# Nanobody edits against a DUF2057 domain-containing protein

A binder at this site had to cover greasy side chains while also satisfying the acidic groups beside them. Burying a leucine is generally favorable, but burying an aspartate without a hydrogen-bond partner is costly. The target was a DUF2057 domain-containing protein from Pseudomonadota, possibly a single domain of it, and the binder was a nanobody. Nothing here was measured experimentally: the structures and the effects on binding were all computational predictions.

Target: MLIQQEAQVRLLSISRWVIQCCIAAVVAGAAATGHAGTDPSGQVLVFDIVGGQRPRSADGPLLVLSATGQISVRPPRPGDARITVQLSPAESAALLDAVVTQYGAFDIDGAAIDDALSRAGDGRLRIADASTTSLTLTLDDRHHAVSVTALPQQARRHPEIVPLQRFFRLAGYLQARAAALTAHPHTSAAPD

Starting nanobody: QVQLVESGGGLVQPGGRLRLSCAASGFPFKYYAMQWYRQSPGTERELVAAIGALDGRTDYGDSVKGRFTISRDNAKTTVYLEMNSLKPEDTATYYCSAKIPTVQYWGRGTQVTVSS

Predicted complex (target, then binder):
């Protein structure tokens, strides 16, 4: 029936818009720093939480990892400079191993999450000022993107949706890594 | 700092075999494709073989297809080139290379000489 196709198209459009905003914000952030050697196209991991009551799009993505091991995170105060740390190759590999192997990020199917939420009747859930959590992973020739609006609330309501729970745990891991970097920029972002 | 170090080159008779190794360091090796290139004096470097990171796909130059095999060992951060049925035309300096992700890195090269 056409109704299900229309819901699918709307969800895909939102996901594409979020991805474009993250890419544009990352590019603008790199251009604002004025450093030619930090080309934003070299980013391997982009994690963001956009929207909500206090949008932070002007501060760039919550966490970005480059192929050369540079990691940058959103500052605690809006408008401050992003916090940037150079990870060692071992630290970069450990972060990527967690994302790719421990959490299985390439296997988290955003379309499957959207379908499962629709079947549960919560695809129409409206939460005022809901944020959208997004992850983009680009390694070698593989590109993967996942976004979920109201991720904490949806994960709480739907413990039965396995890929949603995995994405929620992965998002928690990345938020904890970003928080650690804002507290201790010199500590090489050692795993917990 | 990215470092690629080739070894295993040498002098071999036509029809012989060699195995080249490239020890890699300074980057998360398992997440990047690796390549072998070669160059003879007066020519441009040419792609010999490539191996993907996550999918393990391999690709070969037409002149070496069926005779050469690229492989990788992620635990040892090493890429290999097994060369069989060597011909005098295979005489070249062989280079290990990786693109990470917008910058191409090169080893110092190892000489392979196939002489009758």
């Amino acid at each position: 029936m056409l109704i299900q196709q229309e819901a699918q198209v709307r969800l895909l459009s939102i996901s594409r818009w979020v991805i474009q905003c993250c890419i544009a914000a990352v590019v603008a952030g790199a251009a604002a720093t004025g450093h030619a050697g930090t080309d934003p196209s070299g980013q391997v991991l982009v994690f963001d939480i956009v929207g909500g009551q206090r949008p932070r799009s002007a501060d760039g993505p919550l966490l970005v990892l480059s192929a050369t091991g540079q990691i940058s995170v959103r500052p605690p105060r809006p408008g401050d400079a992003r916090i940037t740390v150079q990870l060692s190759p071992a630290e970069s590999a450990a972060l990527l191993d967690a994302v790719v192997t421990q959490y299985g990020a390439f296997d988290i199917d955003g379309a499957a999450i959207d379908d499962a939420l629709s079947r549960a009747g919560d695809g129409r859930l409206r939460i005022a000022d809901a944020s959208t959590t997004s992850l983009t992973l680009t390694l070698d020739d593989r590109h993967h993107a996942v976004s979920v609006t109201a991720l904490p609330q949806q994960a709480r309501r739907h413990p039965e949706i396995v890929p949603l729970q995995r994405f929620f745990r992965l998002a928690g891991y990345l938020q904890a890594r970003a928080a650690a970097l804002t507290a201790h920029p010199h500590t090489s972002a050692a795993p917990d | 700092q990215v470092q690629l170090v080739e070894s295993g080159g040498g002098l071999v008779q036509p029809g012989g075999r060699l195995r080249l190794s490239c020890a890699a360091s300074g980057f998360p090796f398992k997440y990047y494709a690796m390549q072998w290139y070669r160059q003879s004096p007066g020519t441009e470097r040419e792609l010999v073989a490539a191996i993907g990171a996550l999918d393990g796909r391999t690709d070969y130059g037409d002149s070496v297809k069926g005779r050469f095999t690229i492989s990788r060992d992620n635990a040892k951060t090493t890429v290999y080139l097994e060369m069989n049925s060597l011909k005098p035309e295979d005489t070249a300096t062989y280079y290990c290379s990786a693109k990470i992700p917008t910058v191409q890195y090169w080893g110092r090269g190892t000489q392979v000489t196939v002489s009758s």

Numbering runs sequentially along each chain, not by an antibody scheme. At the start, the binder's CDR1 loop lay against the target helix carrying Leu96, Asp97 and Val100, CDR2 lay near target Asp140, and CDR3 reached target Gly42 and Ala67.

A script made each variant from the parent, the best design so far, and a variant's edits were carried forward only if it became the parent. Residues not marked as the target's belong to the binder.

## CDR1 at the Asp97 helix

The first variant changed Tyr31 to Arg and Thr102 to Ile. The tyrosine had packed against target Leu96, Val100 and Leu139 and hydrogen-bonded to target Asp97, while the threonine only grazed target Ser41. Predicted affinity was lower, and no reliable pose emerged. Arginine could in principle pair with the aspartate, but probably made a poor substitute for a ring among aliphatic side chains.

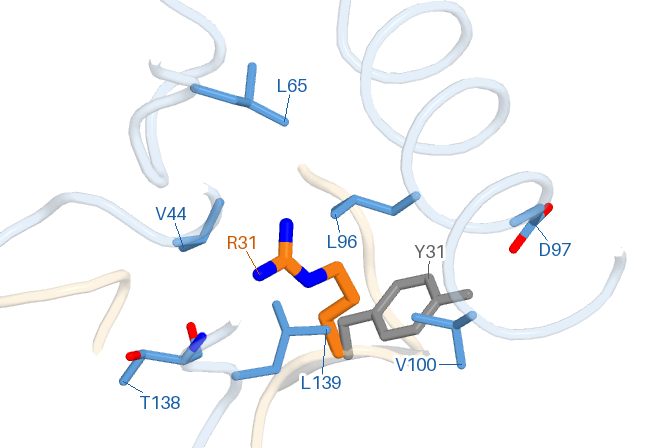
Tyr31 to Arg near target Leu96, Asp97, Val100 and Leu139, with the old side chain gray, the new one orange and the target's residues blue. Each close-up shows one of several predicted models, with close polar atoms joined by dashes; only those that persist from model to model count as bonds in the text.

Next, Tyr31 to His was combined with Gly26 to Pro and Ala33 to Pro. The glycine and alanine had brushed target Pro89 and Asp140, respectively. This was a poorer predicted binder, with no dependable placement. Histidine is shorter and more polar than tyrosine, and the prolines may also have distorted CDR1.

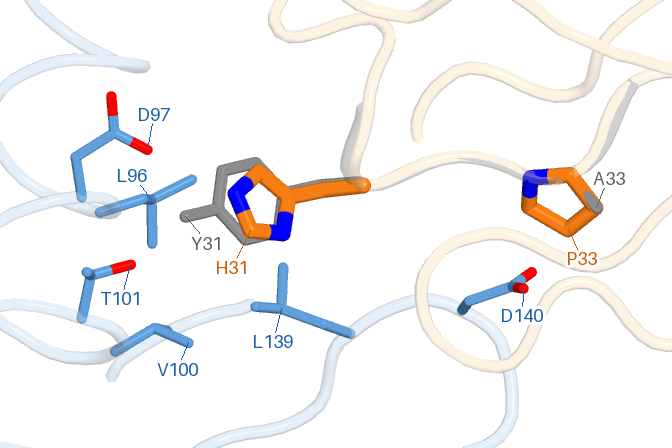
Tyr31 to His and Ala33 to Pro, with target Leu96, Asp97, Leu139 and Asp140.

## CDR2 and the Asp140 loop

Tyr32 to Phe, Gly52 to Phe and Asp55 to Tyr came together. Tyr32 had lightly touched target Val44 and Ala67, Gly52 had grazed target Asp140, and Asp55 had no lasting contact. Predicted affinity rose, and this variant became the parent. In a shifted pose, Phe32 packed against target Val44, Ala67 and Leu139, Phe52 against target Asp140 and Asp141, and Tyr55 against target Arg142, to which it also hydrogen-bonded. The rings plausibly filled loosely covered space, though no single edit could be credited.

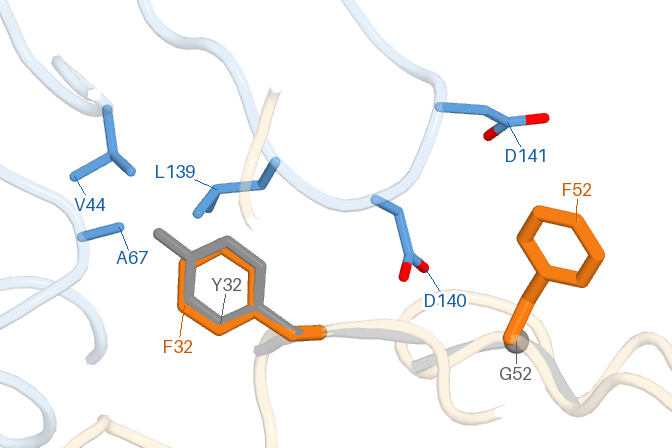
Tyr32 to Phe and Gly52 to Phe, with target Val44, Ala67, Leu139, Asp140 and Asp141.

The following variant changed Leu54 to Phe and Pro101 to Met. The leucine had rested on target Phe106, Leu139 and Asp140, with a backbone hydrogen bond to the last, and the proline on target Gly42, Val44 and Thr138. The result was a better predicted binder and the new parent. Phe54 added target Arg142 but lacked the backbone bond, and Met101 kept target Gly42 and Thr138. The pose moved, bringing Ala33 and Lys99 onto target Trp17, which may have mattered as much as either new side chain.

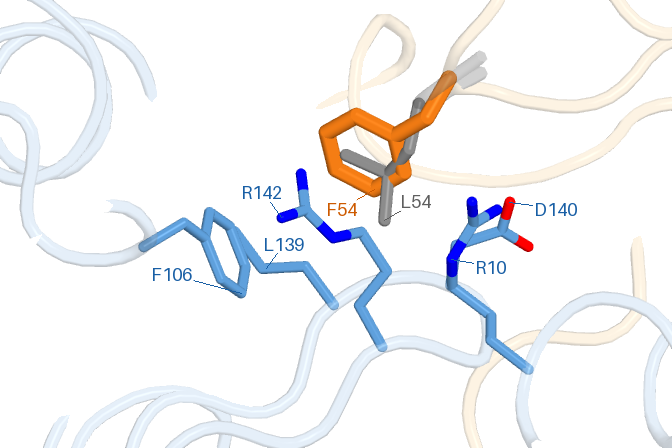
Leu54 to Phe, with target Phe106, Leu139, Asp140 and Arg142.

Phe54 to Leu was then tried with Ala33 to Glu and Ile100 to Leu. Besides the phenylalanine's contacts, this involved Ala33's packing on target Trp17, its backbone bond to target Asp140, and Ile100's faint touch on target Ala67. Predicted affinity fell sharply. In a different pose, Glu33 barely reached target Arg16, Leu54 lay on target Val100 and Leu139, and Leu100 met target Ala93. A carboxylate between a tryptophan and an aspartate was a likely source of trouble.

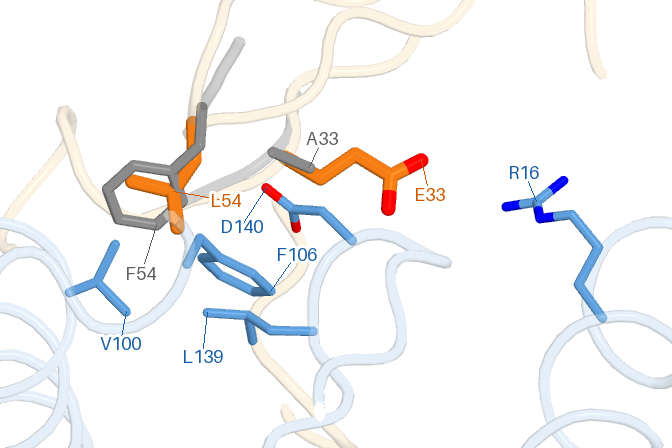
Phe54 to Leu and Ala33 to Glu, with target Arg16, Val100, Phe106, Leu139 and Asp140.

## The Trp17 helix and neighboring contacts

Another variant carried Ala50 to Ser, Phe52 to Tyr and Lys99 to His. Ala50 had no steady contact, Phe52 by now lay on target Ile14 and Val18, and Lys99 lay on target Trp17. It was a much poorer predicted binder. The pose shifted, Tyr52 only skimmed target Asp140, Ser50 and His99 held no contact, and Ala33 left target Trp17. Losing cover on this hydrophobic helix probably explained the drop.

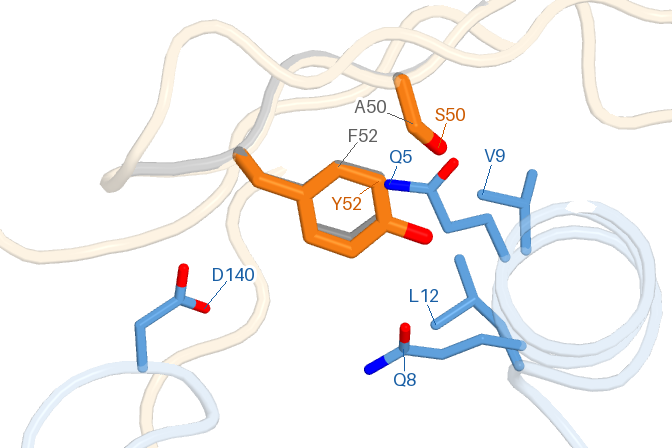
Phe52 to Tyr and Ala50 to Ser, with target Gln5, Gln8, Val9, Leu12 and Asp140.

Tyr31 to Phe, Phe54 to Ile and Lys99 to Ser were tested together. The old residues had engaged the target's Asp97 helix, Phe106 patch and Trp17, respectively. Predicted affinity declined. The binder took a different pose, in which Phe31 still packed on the helix and Ile54 on target Phe106 and Leu139, but Ser99 made no steady contact. The missing hydroxyl bond to target Asp97 and the loss of lysine's long chain could each have contributed.

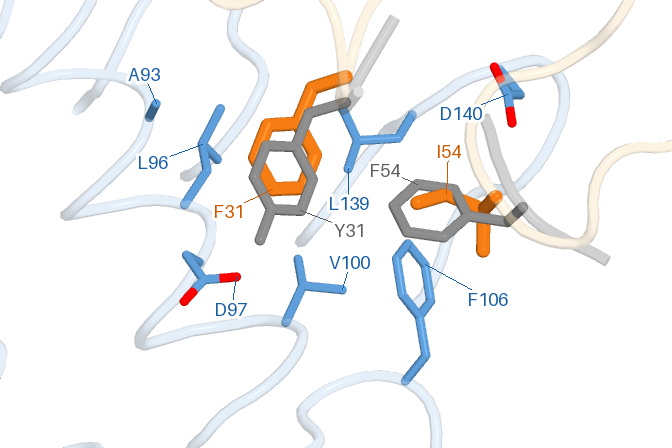
Tyr31 to Phe and Phe54 to Ile, with target Leu96, Asp97, Val100, Phe106 and Leu139.

Ala33 to Glu was next paired with Met101 to Val. The alanine had contacted target Trp17 and Asp140, and the methionine target Gly42 and Thr138. Predicted affinity was far lower, and the binder could not be placed with confidence. Both glutamate variants thus fared badly, suggesting that the position disfavored a larger, acidic residue and leaving the valine's effect unresolved.

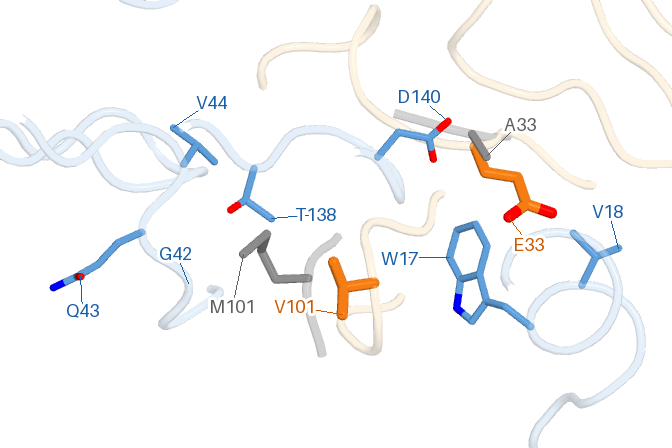
Met101 to Val and Ala33 to Glu, with target Trp17, Gly42, Val44, Thr138 and Asp140.

Phe52 to Gly, Phe54 to Leu and Tyr55 to Asp restored the starting CDR2. The phenylalanines had covered target Ile14 and Val18 and the target's Phe106 patch, while Tyr55 by then barely met target Arg142. This made a poorer predicted binder. Leu54 kept most of the packing, but Gly52 only grazed target Asp140, Asp55 sat near that same negative charge, and the shifted pose took Ala33 off target Trp17. Removing the ring at 52 was one plausible cause.

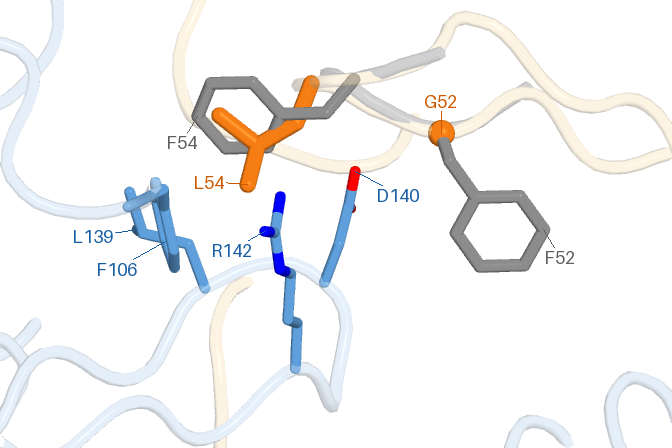
Phe54 to Leu and Phe52 to Gly, with target Phe106, Leu139, Asp140 and Arg142.

## Around target Leu139 and Val44

One variant combined Tyr31 to Asn, Phe32 to Ser and Val103 to Ile. Tyr31 had spanned the target's Asp97 helix and Leu139, Phe32 had packed on target Leu139 and Asp140, and Val103 had brushed target Thr38 and Asp39. Predicted affinity dropped steeply, with no trustworthy pose. Small polar residues presumably could not replace the surface of the adjacent rings.

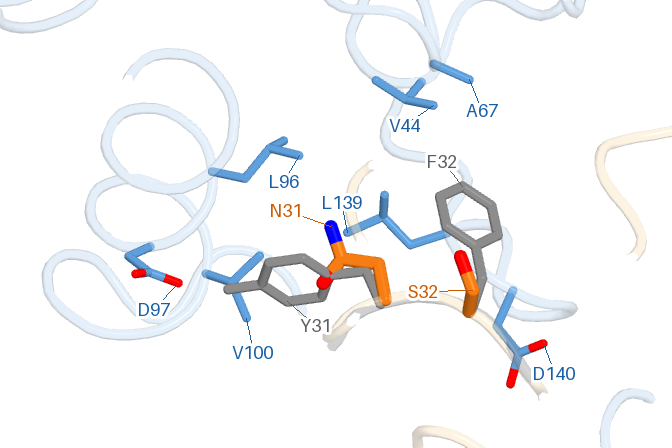
Tyr31 to Asn and Phe32 to Ser, with target Val44, Leu96, Asp97, Leu139 and Asp140.

Tyr31 to Asn was also tried with Ala33 to Tyr and Lys99 to Tyr, which replaced residues packed on target Trp17. A much poorer predicted binder resulted, and its placement was uncertain. The new rings evidently did not make up for the one removed, and they may have crowded the tryptophan.

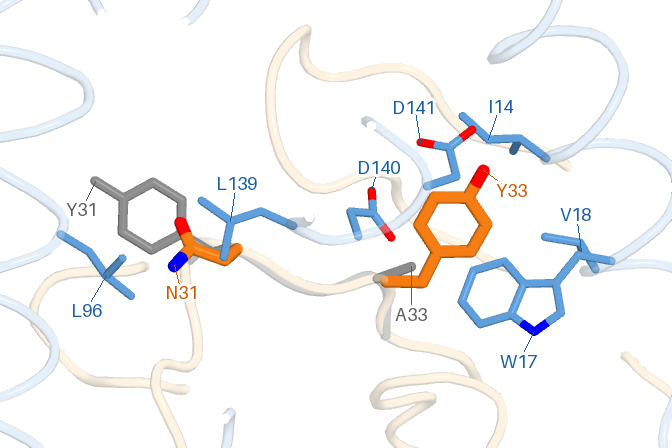
Tyr31 to Asn and Ala33 to Tyr, with target Trp17, Val18, Leu96, Leu139 and Asp140.

Phe54 to Leu and Tyr55 to Asp were then joined by Met101 to Val. Phe54 had packed on target Phe106, Leu139, Asp140 and Arg142, Tyr55 had grazed that arginine, and Met101 had touched target Gly42 and Thr138. Predicted affinity was far higher, and this became the parent. With a shift in pose, Leu54 kept all the phenylalanine's partners and regained the backbone bond to target Asp140. Val101 packed on target Gly42 and Val44, and Phe52 gained target Asp140 and Asp141.

Asp55 again sat near a like charge, so its contacts did not explain the gain. The earlier variant with these edits at 54 and 55 had Gly52 and Met101, which suggested that Phe52, Val101 or both made the difference.

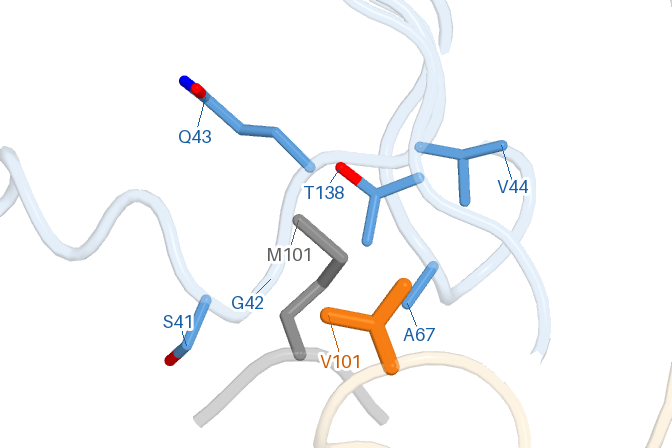
Met101 to Val, with target Ser41, Gly42, Val44, Ala67 and Thr138.

## The Pro89 to Val100 helix and the Ala67 loop

Phe27 to Lys, Tyr31 to Arg and Asp59 to Glu followed. Phe27 had skimmed target Pro89, and Asp59 had packed on target Ile14. Tyr31 now hydrogen-bonded to both the side chain and the backbone of target Asp97. Predicted affinity was much lower, and no credible pose was found. As before, arginine seemed ill suited to the tyrosine's largely nonpolar niche.

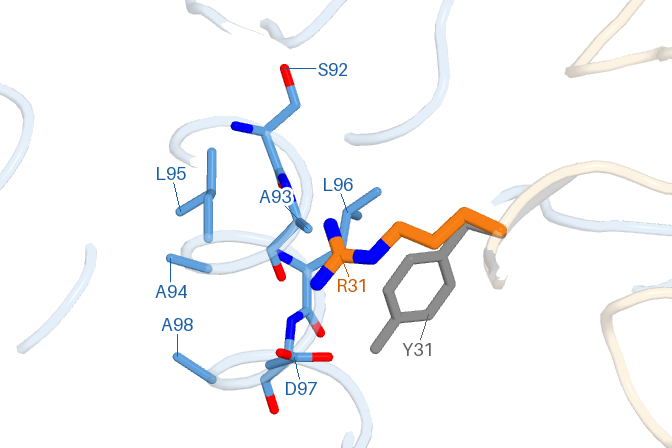
Tyr31 to Arg, with target Ala93, Leu96 and Asp97.

Tyr31 to His was combined with Pro28 to Gly and Phe32 to Ile. Tyr31 had held the target's Asp97 helix, Pro28 had packed on target Pro89, Ser92 and Ala93, and Phe32 had lightly touched target Ala67. The variant was a far poorer predicted binder, without a reliable pose. Glycine may have loosened the loop while histidine weakened its main contact.

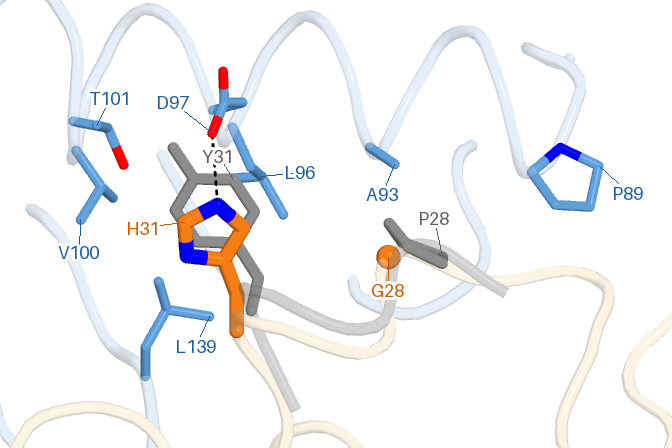
Tyr31 to His and Pro28 to Gly, with target Pro89, Ala93, Leu96, Asp97 and Val100.

Phe27 to Ser and Val103 to Phe replaced residues that had grazed target Pro89 and packed on target Ala67, respectively. Predicted affinity went down. Ser27 kept the faint contact, Phe103 spread over target Gly42, Ala67 and Thr68, and Leu47 gained target Ser15, so the contacts did not account for the loss. Phe27 may have been supporting CDR1 from within.

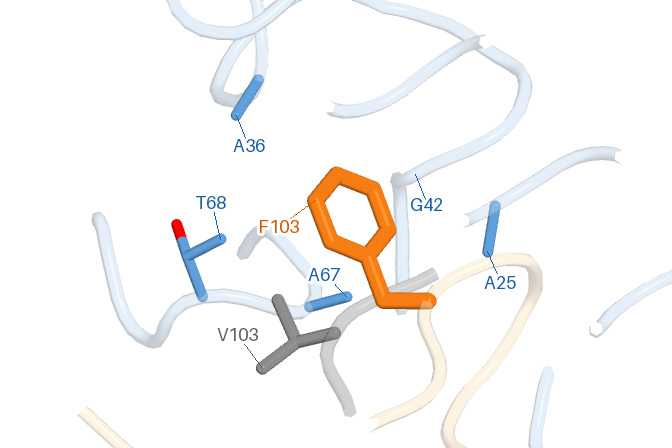
Val103 to Phe, with target Gly42, Ala67 and Thr68.

Pro28 to Met came with Gln35 to Trp. The proline had sat on target Pro89, Ser92 and Ala93, and the glutamine had barely reached target Trp17 and Val18. This was a much poorer predicted binder. Met28 reached target Leu65, Ala67, Ser92 and Leu96, whereas Trp35 found no steady partner. The pose shifted, costing Tyr31 its packing on target Asp97, Ala33 on target Trp17 and Ile100 on target Val44. The added bulk may have pushed the binder out of register.

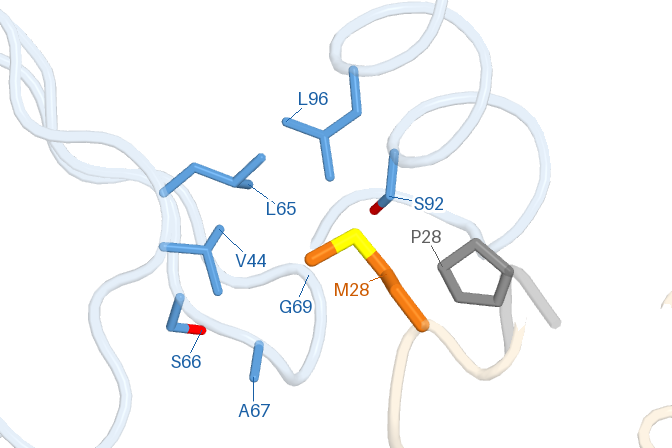
Pro28 to Met, with target Leu65, Ala67, Ser92 and Leu96.

Lys30 to Arg, Tyr31 to Phe and Tyr105 to Ser were made together. Lys30 had formed a salt bridge with target Asp97, Tyr31 had hydrogen-bonded to it, and Tyr105 had no steady contact. Predicted affinity fell a long way. Arg30 kept the salt bridge and Phe31 the packing, but the hydrogen bonds to target Asp97 vanished, and in the shifted pose Ile100 left target Val44 and Leu139. This again pointed to the tyrosine hydroxyl, without isolating it.

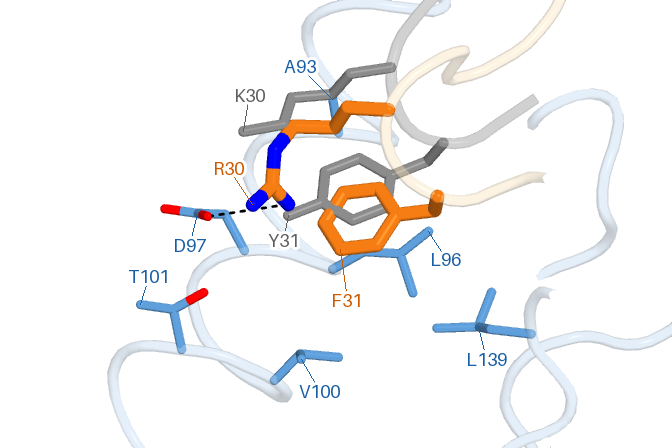
Tyr31 to Phe and Lys30 to Arg, with target Ala93, Leu96, Asp97, Val100 and Leu139.

## What the target favored

The best design came from the variant combining Phe54 to Leu, Tyr55 to Asp and Met101 to Val. Its net edits were Tyr32 to Phe, Gly52 to Phe and Pro101 to Val. It was a far better predicted binder than the start, with a confidently modelled interface.

Final nanobody: QVQLVESGGGLVQPGGRLRLSCAASGFPFKYFAMQWYRQSPGTERELVAAIFALDGRTDYGDSVKGRFTISRDNAKTTVYLEMNSLKPEDTATYYCSAKIVTVQYWGRGTQVTVSS

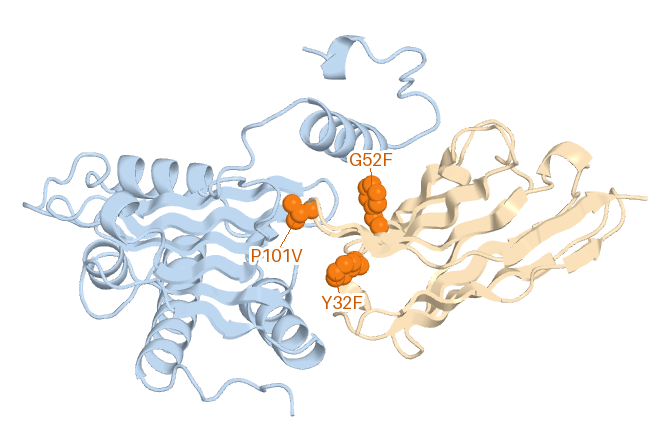
The final complex, with the target pale blue, the binder pale orange and side chains that differ from the start as orange spheres.

Edits always came in groups, so preferences at single positions remained inferences. In CDR1, the predictions favored tyrosine at 31, with its ring on target Leu96, Val100 and Leu139 and its hydroxyl available to target Asp97. Every variant that replaced it had lower predicted affinity. Around it they favored a positive charge at 30, a compact proline at 28 and a small alanine at 33 against target Trp17.

In CDR2, they favored phenylalanine at 52, between the target's Trp17 and its Asp140 loop, and a hydrophobic residue at 54 on target Phe106. The backbones of Ala53 and Leu54 bonded to target Asp140, and Arg57 paired with target Asp141. In CDR3, they favored lysine's long chain at 99 on target Trp17 and aliphatic residues at 100, 101 and 103 over target Gly42, Val44 and Ala67.

The predictions argued against charged or small polar residues at 31, acid or bulk at 33, and enlarging the side chains at 28 or 103 merely to add contacts.